User: The target is a bacterial ferritin-like domain-containing protein.

Target sequence: METLQELYEDSIKDIYNAEKQFLKAMPKLLKAARNESLKKAIESHIEQTKGQVARLEEAAKLGGFKPTGKVCLAAKGLVEETEEHLKEGKPGPVMDAAIVACAQKNEHYEIGTYGTIITWAEELGLKDAAKLLKDSLAEEESTDKQLSAVAKAEVNKQALSVVVEPPAPKKASSKSAKSGRASLK

Starting minibinder: QSREELAEEFIAFYEKKKAELGEDVDADDVMKEFLAQLRAKNGESENAPEEEQFLMDIVIAILLAN

Structure prediction before any mutation:
């Protein structure tokens, strides 16, 4: 990029793709989540993120460019880490804690990104676009606080109480008492 | 390739995957496979970002409908 205008446009395209990648991941997080407060937070954030996508479309329109054409590499990495947790773990309080962590990483990426592009929109005199972006930033900050509250009050405490019991010994008359261990569920 | 043709090809591929793997197959996993095949067919290391974005919109709609 050679100009602030070009950097601004590129960054809008980047966060637009990031928001869509995060929106695509959230139904999977909702399906995996078990804590009811966490599920409600994810449901609410899905609706907010749809609105944030729409605001980015409007900001691009106000700037005279299309919001498409870029893949956000940072969001791709964050989503991949989230998907690894979903595949490797099983539903329960520890998975809920992992979901909160992944969601907050996304929020903080977005908070940082919106914070910088808002300042560029202001310097470029794009006041209506800056207002739209500020509304989205406020929503991301609110979601981050909500996720911290759910984690501290419920999810992390529930996750701390999870223990893995040792396998019970099998009776001597059982076959196959060898390299295999019986796992009690 | 027009967006309508791309959408039709993806939906046909998705329906085929549902028939093979079950109705609960993840539409996002299907999209990733479809895009990989499209890149290979075109001899390219990357898909066109706007085509990828368009298919992602379809997948988002599918996932949110469930």
């Amino acid at each position: 990029m050679e100009t602030l205008q070009e950097l601004y446009e590129d960054s809008i395209k980047d966060i637009y793709n990031a928001e869509k990648q995060f929106l695509k991941a959230m139904p999977k997080l909702l399906k995996a989540a078990r804590n009811e407060s966490l599920k409600k937070a994810i449901e609410s954030h899905i609706e907010q993120t749809k609105g944030q996508v729409a605001r980015l479309e409007e900001a691009a329109k106000l700037g005279g460019f299309k919001p498409t054409g870029k893949v956000c590499l940072a969001a791709k990495g964050l989503v991949e880490e989230t998907e690894e947790h979903l595949k490797e773990g099983k539903p329960g309080p520890v998975m809920d804690a992992a979901i909160v962590a992944c969601a907050q990483k996304n929020e903080h990426y977005e908070i940082g990104t919106y914070g910088t592009i808002i300042t560029w929109a202001e310097e470029l005199g794009l006041k209506d676009a800056a207002k739209l972006l500020k509304d989205s930033l406020a929503e991301e900050e609110s979601t981050d606080k909500q996720l911290s509250a759910v984690a501290k009050a419920e999810v992390n405490k529930q996750a701390l109480s999870v223990v893995v019991e040792p396998p019970a010994p099998k009776k001597a008359s059982s076959k196959s008492a060898k390299s295999g261990r019986a796992s009690l569920k | 390739q027009s967006r309508e043709e791309l959408a039709e090809e993806f939906i046909a591929f998705y329906e085929k995957k549902k028939a093979e793997l079950g109705e609960d197959v993840d539409a996002d996993d299907v999209m990733k496979e479809f895009l990989a095949q499209l890149r290979a067919k075109n001899g390219e290391s990357e898909n066109a970002p706007e085509e990828e974005q368009f298919l992602m919109d379809i997948v988002i709609a599918i996932l949110l409908a469930n």

All structures and binding outcomes here are predicted rather than measured. What happens with glutamine in place of the binder's Met31 and valine in place of Pro49?

Advisor: This design comes out ahead in the prediction and becomes the reference, on which further swaps are made and judged. Met31, in helix 2, rests against target Lys24, whereas glutamine hydrogen-bonds to it. In helix 3, Val49 extends proline's contact with target Gly69 along the loop to Lys70 and Val71. Binder Gln53 also gains a hydrogen bond to that loop's backbone. Either swap could be responsible.

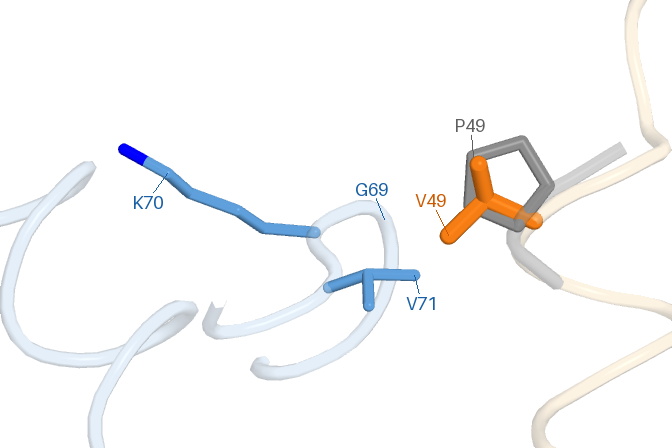
Valine in place of Pro49 by target Gly69, Lys70 and Val71, with the old side chain gray, the new one orange and target residues blue. Dashes in these pictures mark polar contacts in a single prediction; a bond that most other predictions lack is treated as absent in the text.

User: What about tyrosine in place of Asp28, asparagine in place of Lys32 and alanine in place of Val59?

Advisor: It comes out far behind the reference. Tyr28 hydrogen-bonds to target Glu83 and Asn32 to target Lys24, but aspartate's salt bridges to target Lys24 and Lys28 disappear, as does lysine's to Glu83. Ala59 hardly reaches Lys24, which valine packs against. Lost charge pairing and lost packing may both matter.

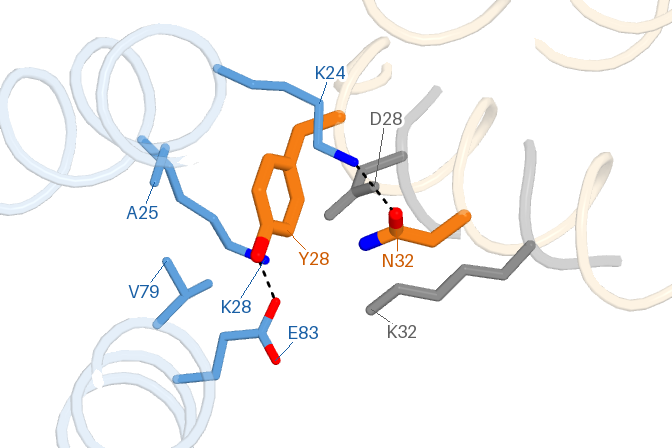
Tyrosine in place of Asp28 and asparagine in place of Lys32, near target Lys24, Lys28 and Glu83.

User: And phenylalanine in place of Glu52?

Advisor: The prediction puts it far behind. Glu52, in helix 3, only grazes target Val71, yet the variant cannot be placed on the target with confidence. So faint a contact doesn't explain the drop.

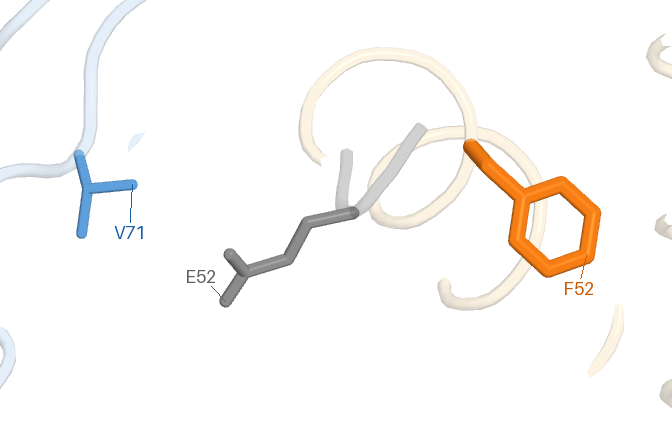
Phenylalanine in place of Glu52 near target Val71, with the variant laid onto the reference pose.

User: How does glycine in place of Met56 fare, together with tyrosine in place of Asp57?

Advisor: This pair also comes out far behind, with no reliable binding arrangement. In the reference, Met56 lies against target Lys20, Gln21 and Lys24, and Asp57 forms a salt bridge with Lys20. The swaps remove that bulk and that charge, and glycine may also loosen helix 3.

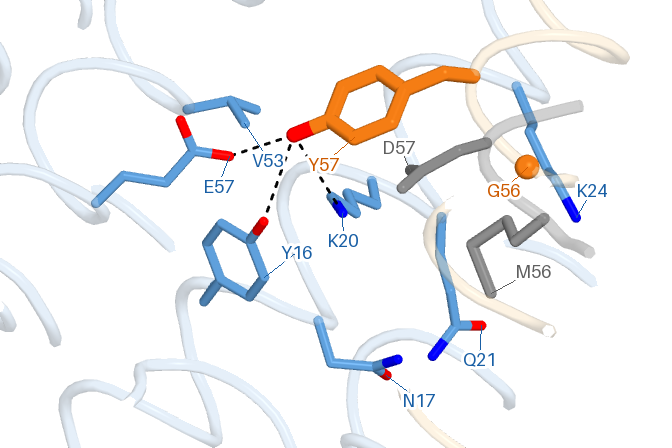
Glycine in place of Met56 and tyrosine in place of Asp57, with target residues including Lys20, Gln21 and Lys24.

User: What does glutamate in place of Asp57 do?

Advisor: It comes out behind in the prediction. The salt bridge to target Lys20 survives, but the binder loses packing elsewhere, on target Lys70, Thr68 and Ile46. The longer side chain may reach the same lysine only by disturbing how the helix sits.

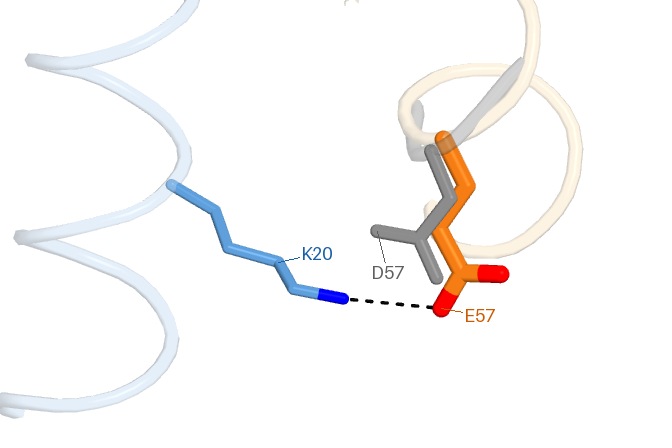
Glutamate in place of Asp57, beside target Lys20.

User: And methionine in place of Gln53?

Advisor: The two designs come out about level, so the reference keeps glutamine. Methionine gives up the hydrogen bond to the backbone of target Gly69, stays against Thr68 and adds contact with Tyr16 and Asn17. The extra packing plausibly offsets the lost bond.

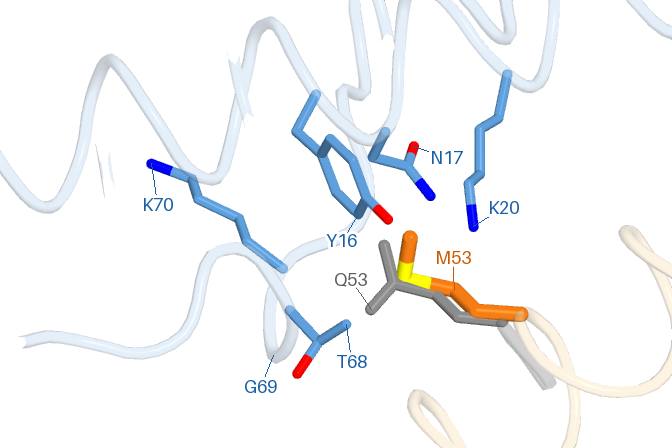
Methionine in place of Gln53, among target Tyr16, Asn17, Thr68 and Gly69.

User: What about phenylalanine in place of Leu63?

Advisor: The prediction is essentially unchanged, and leucine stays. Near the end of helix 3, leucine sits on target Pro27, while the larger ring also reaches Lys24 and Lys28. However, binder Leu64 leaves target Pro27 and Ile46 for Lys50, so the packing seems to be redistributed without net benefit.

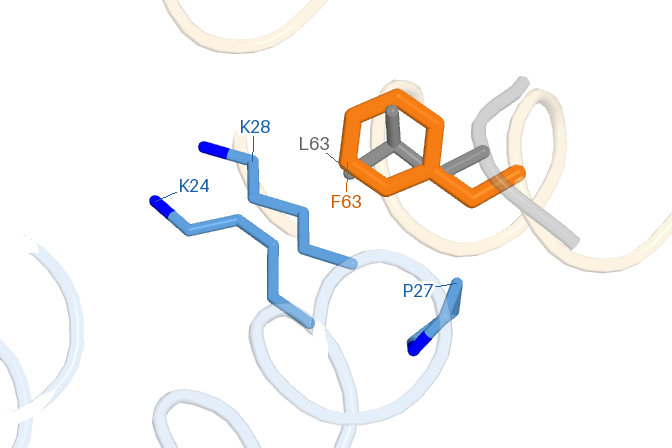
Phenylalanine in place of Leu63, by target Lys24, Pro27 and Lys28.

User: Next is isoleucine in place of Val49, glutamine in place of Asp57 and leucine in place of Ile60. How does it compare?

Advisor: It lands far behind. Ile49 only brushes target Val71, on the loop that valine packs along, and Gln57 replaces the salt bridge to target Lys20 with a hydrogen bond. Leu60 keeps isoleucine's partners, though binder Met56 loses target Gln21 and Lys24. The loss can't be assigned to any single swap.

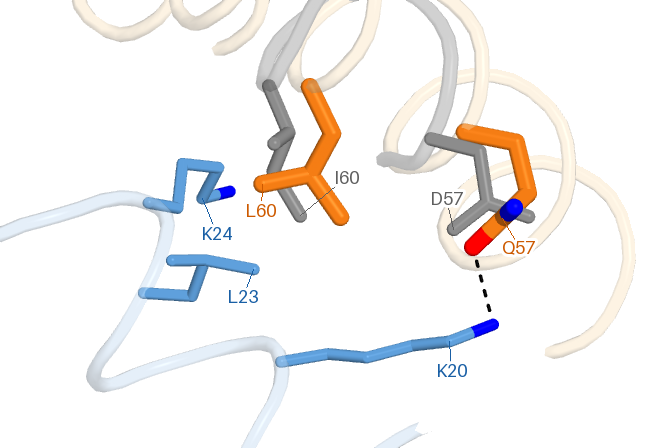
Leucine in place of Ile60 and glutamine in place of Asp57, near target Lys20, Leu23 and Lys24.

User: And glutamate in place of Gln53?

Advisor: This one comes out ahead in the prediction and is the new reference. Similar in shape to glutamine, glutamate keeps the packing on target Thr68 and the hydrogen bond to the Gly69 backbone, while adding a salt bridge to target Lys20. That charge pairing is the likely gain.

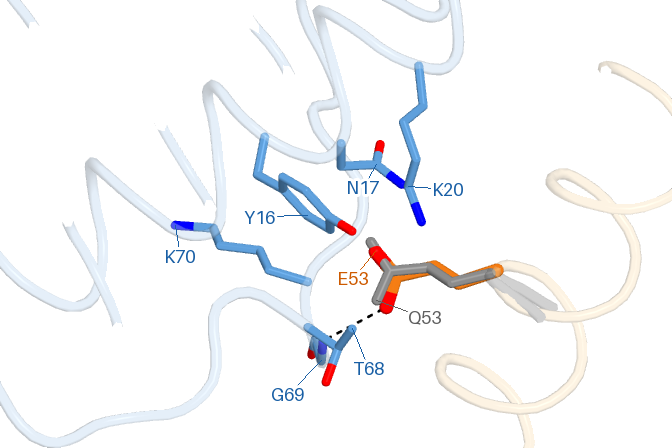
Glutamate in place of Gln53, with target Lys20, Thr68 and Gly69.

User: What follows from lysine in place of Leu38, glutamate in place of Asn42 and valine in place of Ile60?

Advisor: The design comes out ahead, and all three swaps enter the reference. Positions 38 and 42, in helix 2, make no lasting target contact before or after. The smaller Val60 still meets target Leu23 and Lys24 but leaves Lys20. Binder Glu53 rearranges, trading its salt bridge and its bond to target Gly69 for packing on Tyr16 and a hydrogen bond to Asn17. The contacts don't settle which swap helps.

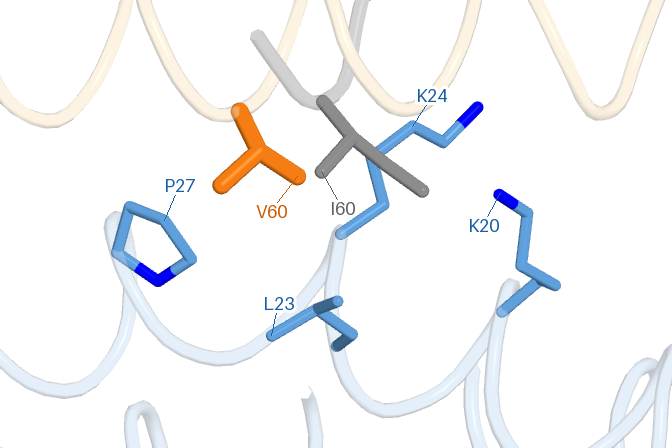
Valine in place of Ile60, near target Lys20, Leu23, Lys24 and Pro27.

User: What about glutamine in place of Lys32?

Advisor: It comes out roughly even with the reference and isn't kept. By now Lys32 only skims target Glu83, and glutamine only skims target Lys24, so little seems to be lost or gained.

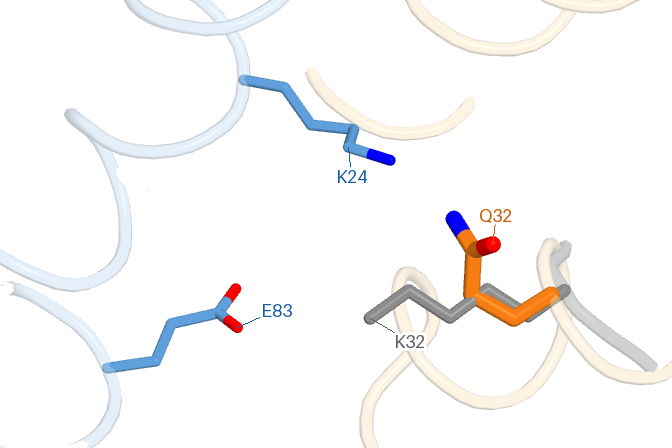
Glutamine in place of Lys32, with target Lys24 and Glu83.

User: And leucine in place of Asp28 with glutamate in place of Met56?

Advisor: That falls far behind in the prediction, which finds no dependable placement for it. Leucine cannot form aspartate's salt bridges to target Lys24 and Lys28, and glutamate puts a charge where methionine lies against target Lys20 and Lys24. Lysines have long hydrocarbon stems, so position 56 may favor a nonpolar residue, though neither swap is isolated.

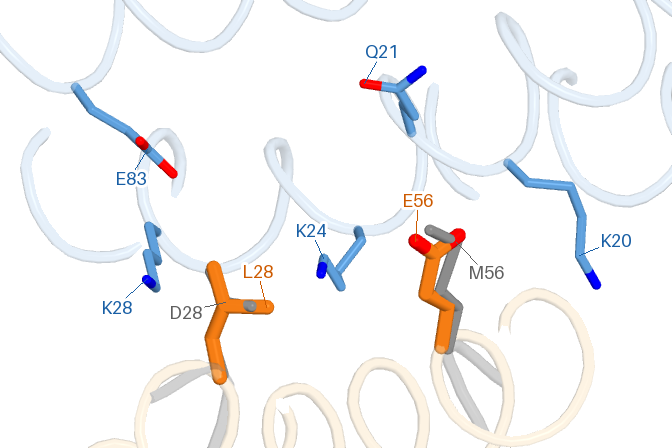
Leucine in place of Asp28 and glutamate in place of Met56, laid onto the reference pose near target Lys20, Lys24 and Lys28.

User: How about methionine in place of Glu53 and isoleucine in place of Val60?

Advisor: Together they come out far behind. Met53 packs against target Tyr16, Asn17 and Lys20 but lacks glutamate's hydrogen bonds to Asn17 and Thr68, and binder Glu50 loses touch with Thr68. Ile60 has the same partners as valine, which points tentatively to position 53.

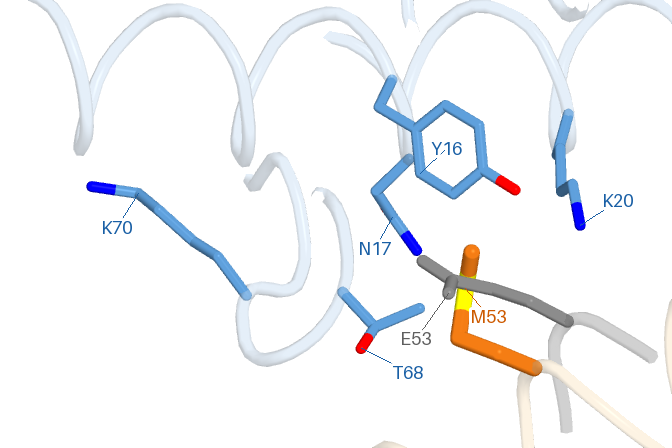
Methionine in place of Glu53, among target Tyr16, Asn17, Lys20 and Thr68.

User: What happens with isoleucine in place of Val49, asparagine in place of Asp57 and alanine in place of Val60?

Advisor: The prediction leaves this design far behind. Ile49 retains valine's loop contacts here. Asn57 offers target Lys20 a hydrogen bond instead of a salt bridge, and Ala60 scarcely reaches target Leu23 and Lys24. The missing charge and thinner packing are the likelier causes.

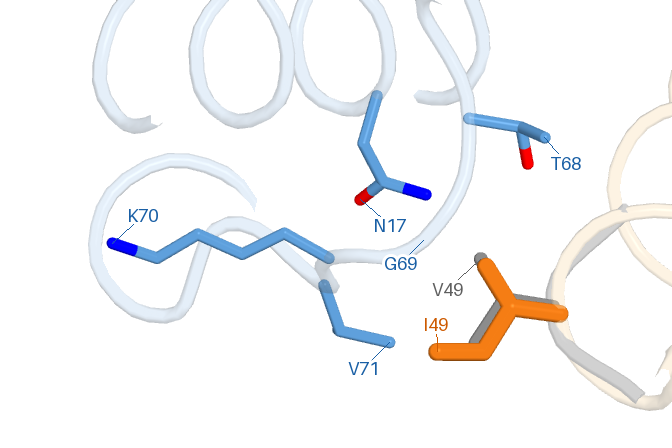
Isoleucine in place of Val49, by target Gly69, Lys70 and Val71.

User: And glutamate in place of Asp26, isoleucine in place of Leu63 and lysine in place of Leu64?

Advisor: It comes out far behind, and the binder shifts on the target. Position 26, in a binder loop, exchanges its salt bridge with target Lys28 for contact with Pro27. Ile63 keeps Pro27 but moves from Lys28 to Leu23 and Lys24, while Lys64 meets target Lys50 instead of Pro27 and Ile46. At the other end of helix 3, Val49 loses target Gly69 and Val71, suggesting that the shift costs contacts far from the swaps.

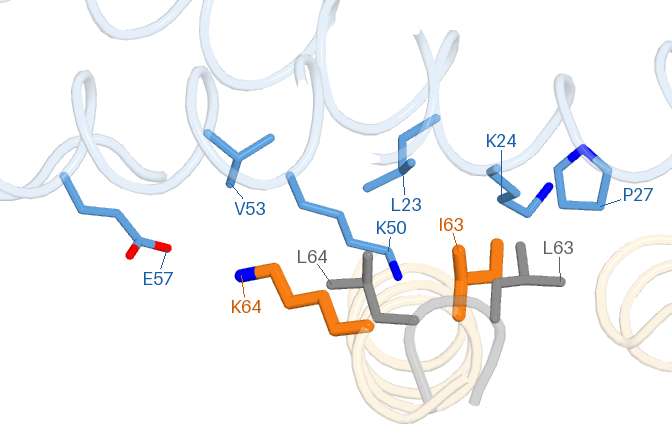
Isoleucine in place of Leu63 and lysine in place of Leu64 near target Pro27 and Lys50, with the old binder laid onto the new pose.

User: What does histidine in place of Lys32 do?

Advisor: It comes out about level, leaving the reference as it is. A marginal contact with target Glu83 gives way to a marginal one with target Lys24. Binder Glu50 picks up a backbone hydrogen bond with target Thr68, to no evident advantage.

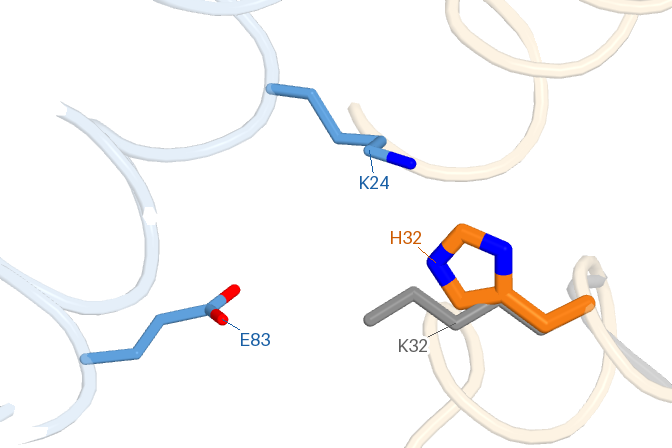
Histidine in place of Lys32, with target Lys24 and Glu83.

User: What about serine in place of Asp28 and isoleucine in place of Val60?

Advisor: This pair comes out behind in the prediction. Serine still touches target Lys24 but cannot form salt bridges with it or Lys28. Binder Asp29 takes over from Asp26 in pairing with target Lys28, and Ile60 adds contact with target Lys20. The lost charge is a plausible cause, though isoleucine may contribute.

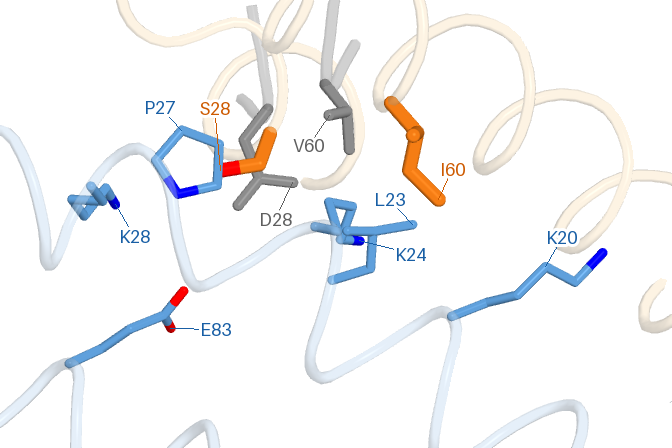
Serine in place of Asp28 and isoleucine in place of Val60, near target Lys20, Leu23, Lys24 and Lys28.

User: And glutamate in place of Lys32 with methionine in place of Glu53?

Advisor: The design ends up far behind. Glu32 makes no steady contact, where lysine has only a faint one. Met53 packs against target Tyr16, Asn17, Lys20 and Thr68 without glutamate's hydrogen bonds. Since the lone swaps at position 32 change little, methionine is the stronger suspect, but the charge reversal isn't ruled out.

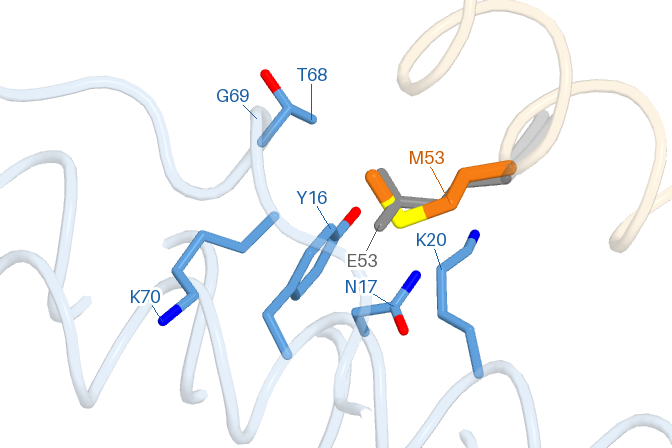
Methionine in place of Glu53, beside target Tyr16, Asn17, Lys20 and Thr68.

User: Which design is best overall?

Advisor: The current reference, which comes out far ahead of the start and has a confidently predicted interface. It carries Gln31, Lys38, Glu42, Val49, Glu53 and Val60.

Its sequence: QSREELAEEFIAFYEKKKAELGEDVDADDVQKEFLAQKRAKEGESENAVEEEEFLMDIVVAILLAN

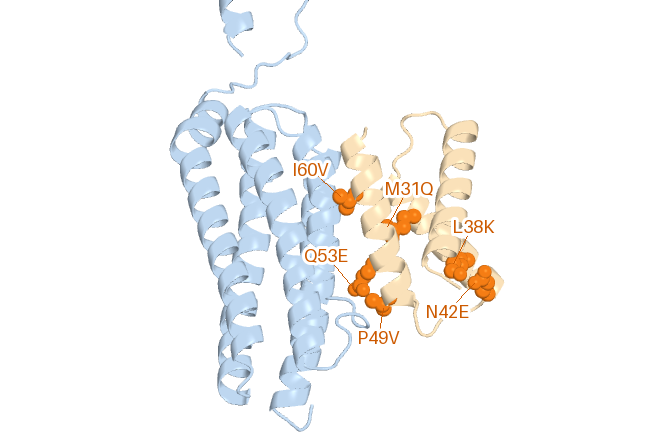
The final complex, with the target pale blue, the binder pale orange and side chains that differ from the start as orange spheres.

User: What does this target want from a binder?

Advisor: The predictions favor acidic and hydrogen-bonding groups facing the target's lysine-rich helix. Binder Asp26 pairs with target Lys28, Asp28 with Lys24 and Lys28, and Asp57 with Lys20, while Gln31 hydrogen-bonds to Lys24. Single swaps support the shorter aspartate over glutamate at 57, and glutamate over glutamine at 53, where the final design bonds to target Asn17 and Thr68.

They also favor moderately sized nonpolar side chains along binder helix 3: Val49 on the target loop from Gly69 to Val71, Met56 on Lys20 and Lys24, Val59 on Lys24, Val60 on Leu23 and Lys24, and Leu63 and Leu64 around Pro27. Position 63 tolerates phenylalanine, and position 32 accepts glutamine or histidine.

The predictions argue against phenylalanine at 52. With less certainty, because the swaps come in groups, they also disfavor removing the acids at 28, 53 or 57, cutting 56, 59 or 60 down to glycine or alanine, and putting charges at the packing positions 56 and 64.